Client: The target is ribosome-binding factor A from Erysipelotrichales, possibly just one domain of it: MVLKKEKMNNIIQRELSTILQTEVKDPSIGFCTITGVDTTADLSISKIYVSFLNKNTKKSMEALERSKGFIRSLLAKRLTIRKCPELHFVLDTSLEYGNKIDNIIEELNEKGES

The starting binder is a nanobody, numbered sequentially along its chain: QVQLQESGGGVVGPGGSLRLACAFSGRTSDIILTAWFRQTPGEERDFVAAIWGLGDKTSYGDFVEGRFTITRDNAKNTVNLQMNFLKPEDTADYYCAALVFEGSGRSKLYWGQGTQVTVSS

Modelled complex:
Amino acid sequence: MVLKKEKMNNIIQRELSTILQTEVKDPSIGFCTITGVDTTADLSISKIYVSFLNKNTKKSMEALERSKGFIRSLLAKRLTIRKCPELHFVLDTSLEYGNKIDNIIEELNEKGES
Amino acid sequence: QVQLQESGGGVVGPGGSLRLACAFSGRTSDIILTAWFRQTPGEERDFVAAIWGLGDKTSYGDFVEGRFTITRDNAKNTVNLQMNFLKPEDTADYYCAALVFEGSGRSKLYWGQGTQVTVSS
């Protein structure tokens, strides 16, 4: 049997990506995309790695966190309804780029005074 | 798994127009989004525009100010950037990028090699 968490990771990534495309209207979130999902073995918590194409990622993360309940409720409707894991959003600073552009942008945003 | 090739760059006068194209090959059915970035010497890449691989939702960098339009042509496996009212400040290397599902809850960002746009009087 394929590991439940790996199948759940794939489903969650695809469904959350659709939700972000079609259901979330808050412009403060910016252009948020999901680069990875790690779900616990008991399927209770999913760590959702996100990346933003806009520069102000801290503001975007805060807006995303404010919408978490709404996003989770939409995800629950799309899953098989038995369990919807708690969502933990994490800014993806380890995304594999040829030149690490997203990491550089995030460092600049976090260190804006340096 | 996915290869991107930009085209359509060139030299144009201020106020002119150019149409950039990004052609995809390889495993194109798993593209989450396509985006354009630009880079001037000594600067970081700036976000220009993005379009989802599913649906037509778009986003633009603030400096675009309604002058550029990103569109997707699924029949040709291309994404186009129509650039109008070009200014000297738009001079840069323009890169397309695609975010692609890799399976097991992972995705990867692929880049093209870039196309130069020069706006000069």

Where does it sit?

Consultant: It lies across the target's strand from F31 to V37, the helical face bearing Q13, R14, S17 and Q21, and the loop from L53 to K55. Every structure and every verdict on binding here is computed, not measured. Each variant is compared with the parent, the best design so far.

Client: What does G to I at position 105 do?

Consultant: This CDR3 glycine hydrogen-bonds, backbone to backbone, with the target's V37. The variant ranks far worse and has no reliable pose. A branched side chain may crowd the backbone pairing.

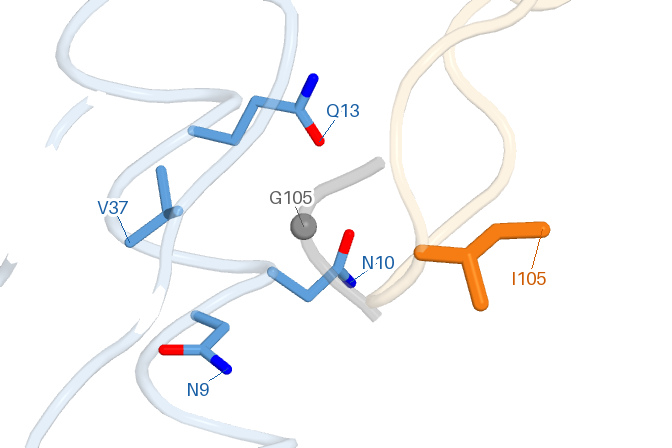
G to I at 105, overlaid on the parent's pose near target N9, N10, Q13 and V37, with the old side chain gray, the new one orange and target residues blue. Dashes in these pictures mark polar contacts in a single prediction; only those that persist from model to model count as bonds in the text.

Client: And R to K at position 106?

Consultant: The arginine forms a salt bridge with target D38, and its backbone bonds to target Q13. Lysine is expected to reduce affinity, and the binder's placement becomes uncertain. Charge alone seems insufficient; arginine's reach and broad hydrogen-bonding tip may matter.

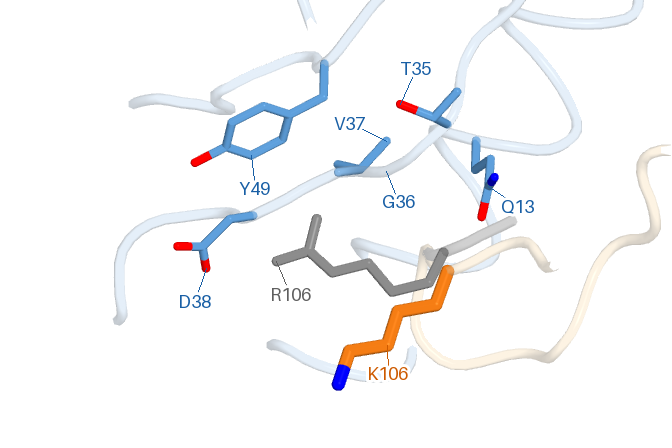
R to K at 106, with target Q13, V37 and D38.

Client: Suppose we pair S to K at position 59 with S to A at position 107.

Consultant: The binder's S59 rests against target F31, while its S107 bonds to the backbone of target I34 and T35. The pair ranks worse, with no dependable pose. Either added bulk at 59 or the missing hydroxyl at 107 could be responsible.

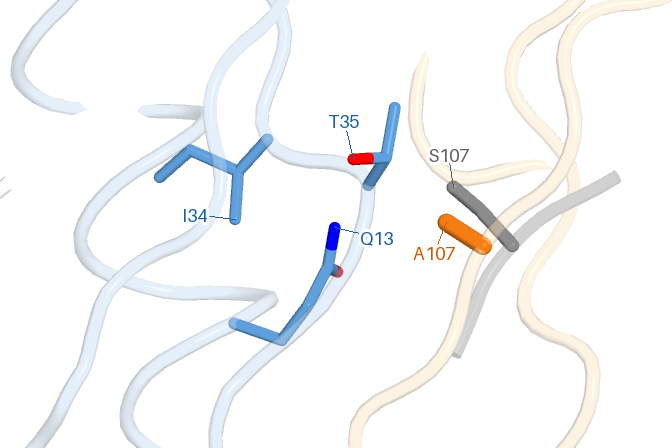
S to A at 107, with target Q13, I34 and T35.

Client: How about L to F at position 33 with G to R at position 53?

Consultant: The CDR1 leucine lies against target F31 and T33; the CDR2 glycine has no consistent contact. Together the substitutions are expected to enhance affinity, and this variant becomes the parent. The phenylalanine keeps both partners and reaches target L53 and L95, while the arginine only grazes target Q21. The binder's F101 also gains target S17, though its S107 loses the bond to I34. A ring filling the hydrophobic patch is a plausible cause, but neither substitution is isolated.

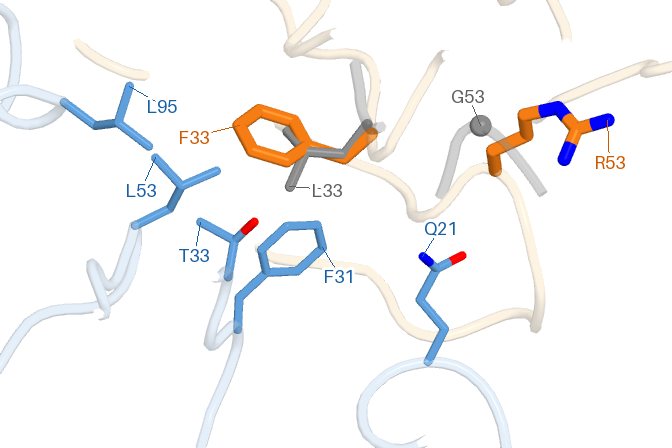
L to F at 33 and G to R at 53, with target Q21, F31, T33, L53 and L95.

Client: What of A to I at position 50 with I to K at position 51?

Consultant: The alanine sits against target F31, which the isoleucine only brushes. This variant ranks far worse. The pose shifts, I50 skims target L53, and K51 finds no lasting partner. The binder's F33 loses target F31, and its L54 and K57 lose contacts with target Q21 and V24, respectively. Crowding at 50 or a charge at a probably inward-facing 51 could explain it.

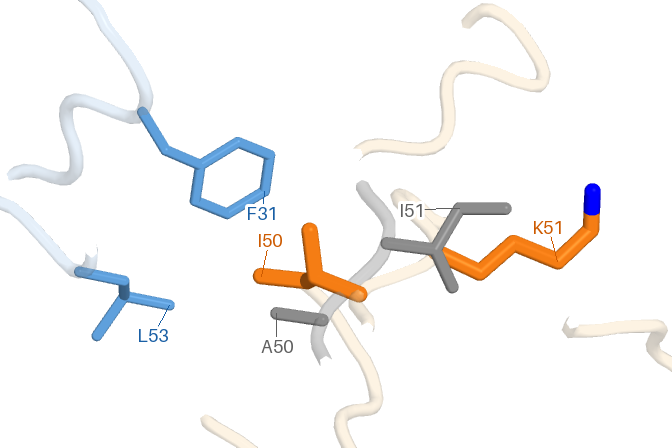
A to I at 50 and I to K at 51, with target F31 and L53.

Client: And A to V at position 50 alone?

Consultant: Again the alanine's partner is target F31. Valine is expected to reduce affinity. It meets target L53 instead, and the binder's K57 loses its bond to target V24, although S107 gains bonds in CDR3. Both results suggest that branching at 50 keeps target F31 from settling in.

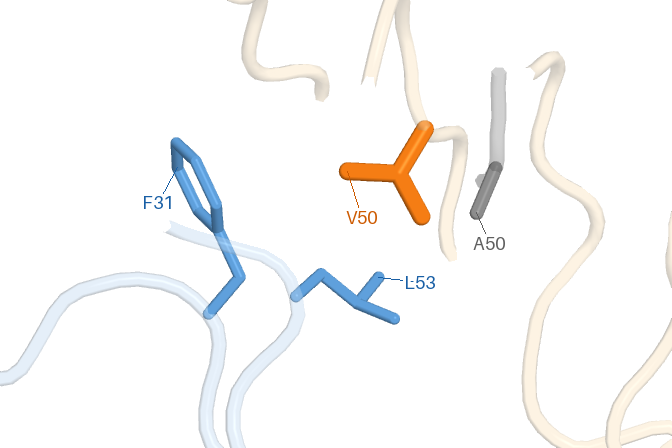
A to V at 50, with target F31 and L53.

Client: What happens with G to H at position 105?

Consultant: The glycine pairs with the backbone of target V37. With histidine, the design ranks far worse and cannot be placed reliably. A polar ring seems no easier to accommodate than isoleucine.

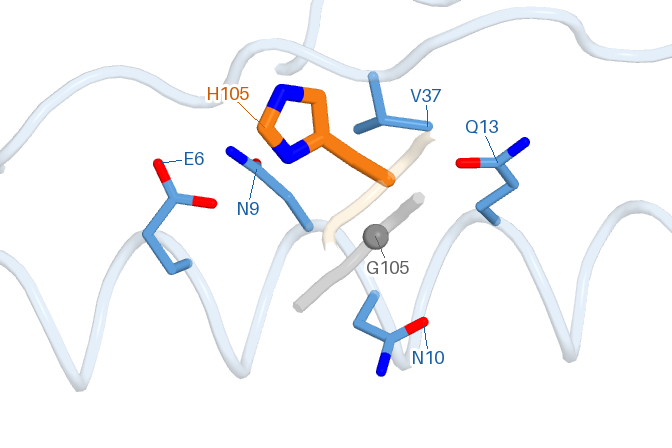
G to H at 105, with target N9, N10, Q13 and V37.

Client: Take F to I at position 33 with T to F at position 58.

Consultant: The phenylalanine spans target F31, T33, L53 and L95, and the threonine lightly touches target F31. The combination is expected to reduce affinity. I33 retains only target F31, which F58 still merely grazes. Lost coverage at 33 is the likelier cause, though the paired substitution leaves doubt.

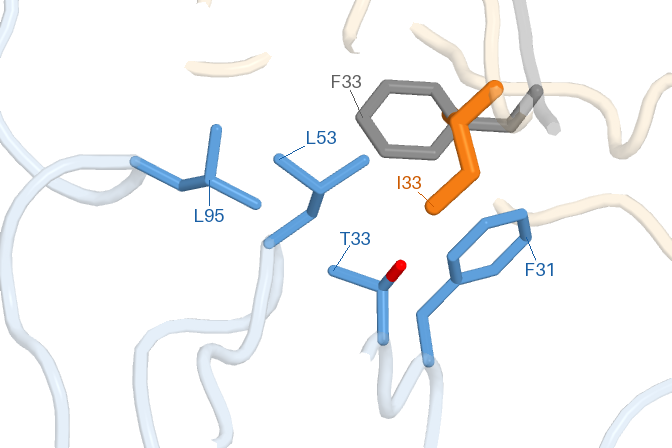
F to I at 33, with target F31, T33, L53 and L95.

Client: And G to L at position 105?

Consultant: This replaces the glycine bonded to target V37. A large reduction in affinity is expected, and no convincing pose emerges. Leucine branches farther from the backbone than isoleucine, so the branch point is probably not the issue.

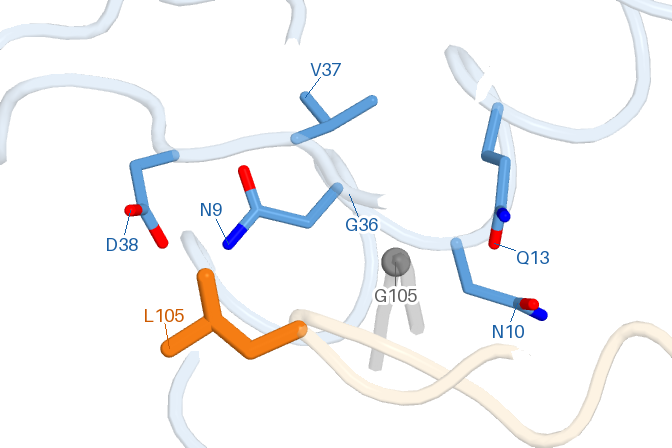
G to L at 105, overlaid on the parent's pose near target Q13, G36 and V37.

Client: Consider D to W at position 30 with F to Y at position 101.

Consultant: The aspartate makes a salt bridge with target R14, and the phenylalanine lies along target Q13, R14 and S17. The variant ranks far worse, its pose uncertain. Tryptophan removes the complementary charge and tyrosine adds a hydroxyl against the helix; either might be responsible.

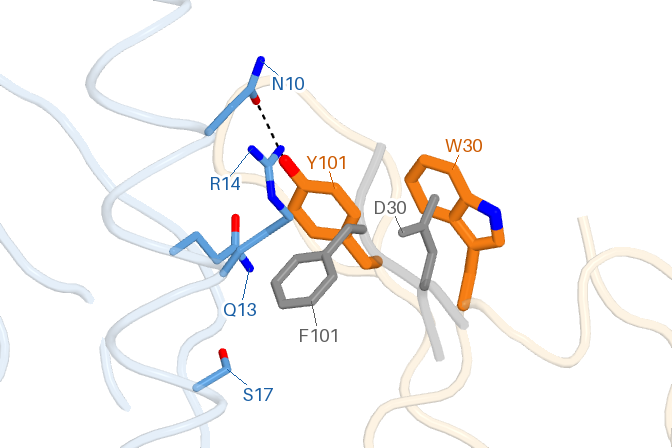
D to W at 30 and F to Y at 101, with target Q13, R14 and S17.

Client: What about S to L at position 107?

Consultant: The serine shares a backbone hydrogen bond with target T35. Leucine ranks worse. It nestles against T35, but the binder's G105 and R106 lose their bonds to target V37 and Q13, and its F33 loses target T33. The bulk probably pries CDR3 away from the strand.

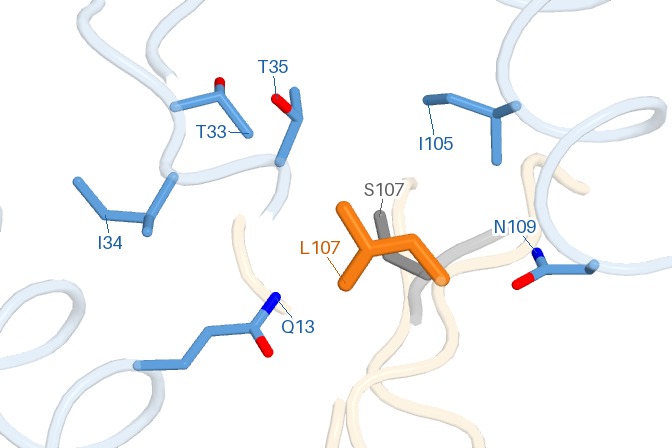
S to L at 107, with the parent overlaid on the new pose near target Q13, I34 and T35.

Client: How does G to R at position 103 fare with R to Y at position 106?

Consultant: The glycine just reaches target N10; the arginine bonds to target Q13 and V37 and pairs with D38. These substitutions are expected to reduce affinity. R103 finds no stable partner, and Y106 keeps only the backbone bond to Q13. Losing arginine's side-chain interactions would fit the lysine result, though 103 may contribute.

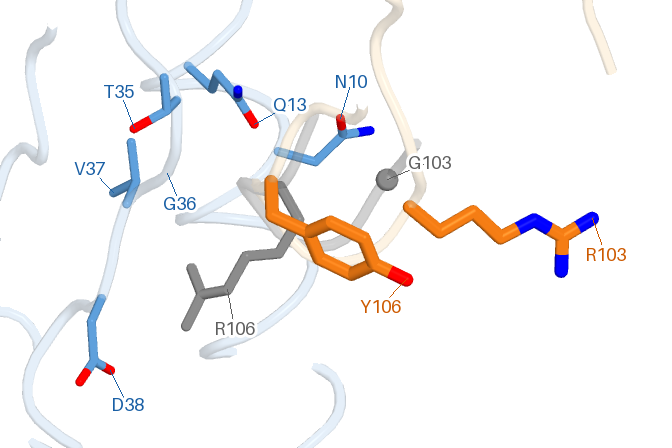
G to R at 103 and R to Y at 106, with target N10, Q13, V37 and D38.

Client: And I to S at position 32 with G to L at position 105?

Consultant: The isoleucine brushes target Q21 and T33, and the glycine bonds to target V37. This pair ranks far worse, with no trustworthy pose. Leucine at 105 does that alone, so we learn little about 32.

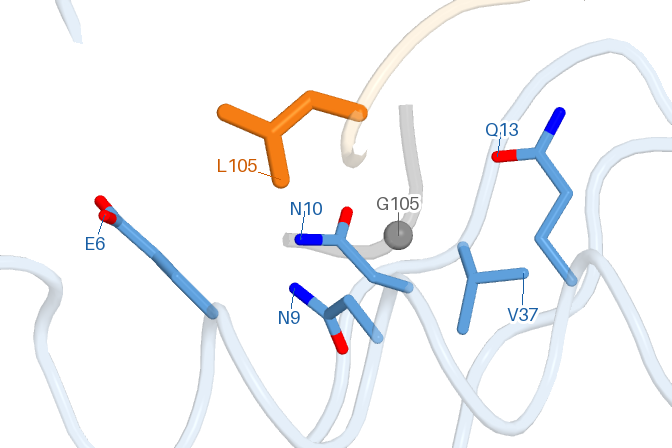
G to L at 105, with target N9, N10, Q13 and V37.

Client: What does G to S at position 55 do?

Consultant: This CDR2 glycine only skims target Q21. Serine is expected to enhance affinity and is carried into the parent. It hydrogen-bonds to the backbone of Q21, probably because a small hydroxyl can reach there without crowding.

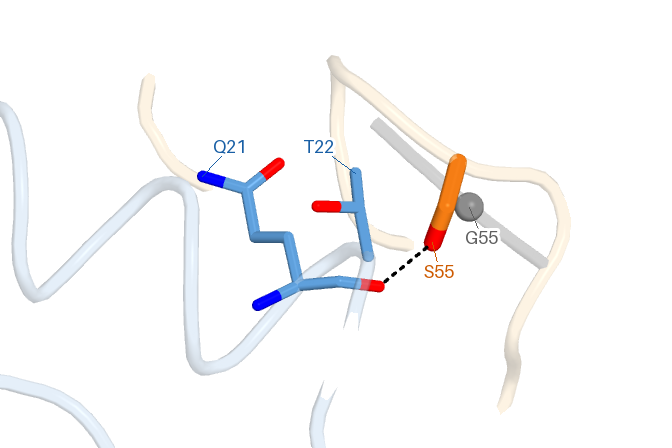
G to S at 55, with target Q21 and T22.

Client: And W to Q at position 52?

Consultant: The tryptophan covers target Q21, F31, C32 and T33. Glutamine ranks far better, giving a new parent. It keeps only Q21 and F31, but the pose shifts: the binder's I32 now bonds to target Q21, its K57 to the backbone of target G30, and its S59 to that of target L53. Meanwhile the binder's S55 loses its new bond, L99 leaves target T33, and R106 loses target V37. The slimmer side chain may let the surrounding loops seat better.

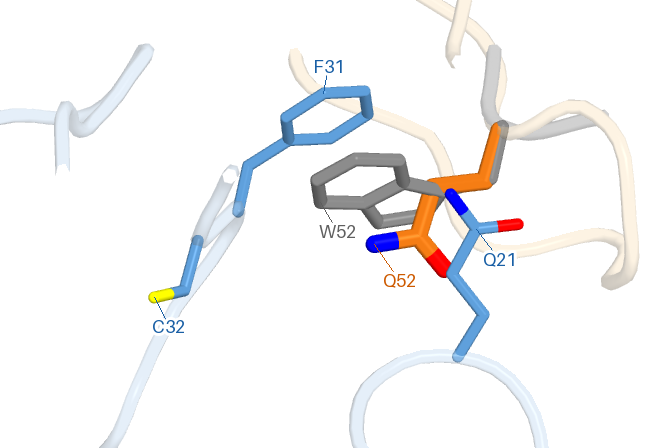
W to Q at 52, with the parent overlaid on the new pose near target Q21, F31 and C32.

Client: What about G to T at position 105?

Consultant: The glycine still pairs with target V37. Threonine is expected to reduce affinity sharply. It only grazes target Q13, and despite some new contacts nearby, the binder's R106 loses its bond to Q13 and S107 its bond to target T35. Every replacement tried suggests that this spot needs glycine's small size or backbone flexibility.

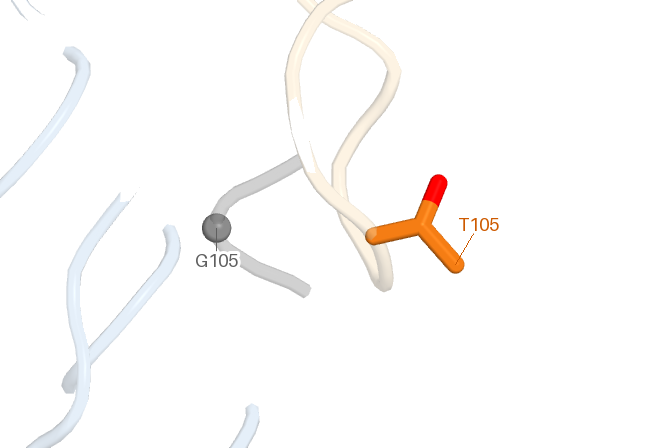
G to T at 105, with the parent overlaid on the new pose and no target residue near enough to draw.

Client: Which design is best overall?

Consultant: The one carrying L to F at position 33, W to Q at position 52, G to R at position 53 and G to S at position 55. It ranks far better than the start, with a confidently predicted interface: QVQLQESGGGVVGPGGSLRLACAFSGRTSDIIFTAWFRQTPGEERDFVAAIQRLSDKTSYGDFVEGRFTITRDNAKNTVNLQMNFLKPEDTADYYCAALVFEGSGRSKLYWGQGTQVTVSS

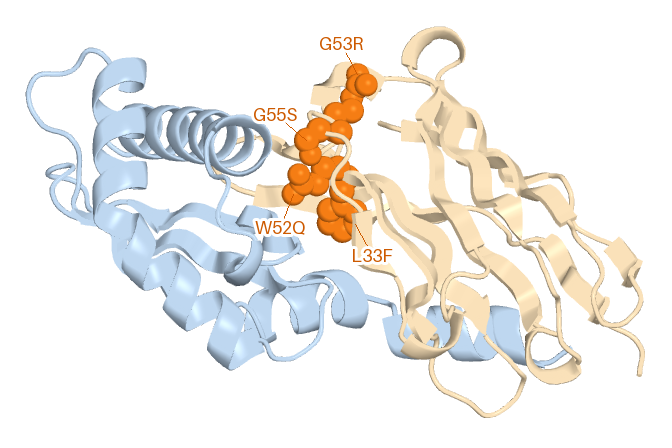
The final complex, with the target pale blue, the binder pale orange and the substituted side chains as orange spheres.

Client: So what does this target want from a binder?

Consultant: The predictions favor a CDR3 that lies close along the target's strand, with glycine at 105 for V37, arginine at 106 beside Q13 and serine at 107 for T35. Over the target's F31, T33 and L53, they favor an aromatic ring at binder position 33, with a small alanine at 50.

Near target Q21, they favor glutamine over tryptophan at 52 and a small polar serine at 55, though the serine's bond does not survive the shift in pose. The binder's D30 and F101, which meet target R14 and its helix, look worth keeping, although they are only changed together.

The predictions argue against replacing the binder's G105 or R106, and against extra bulk at 50 or 107. A larger side chain that touches more of the target can still rank worse, apparently when it keeps neighboring backbones from meeting.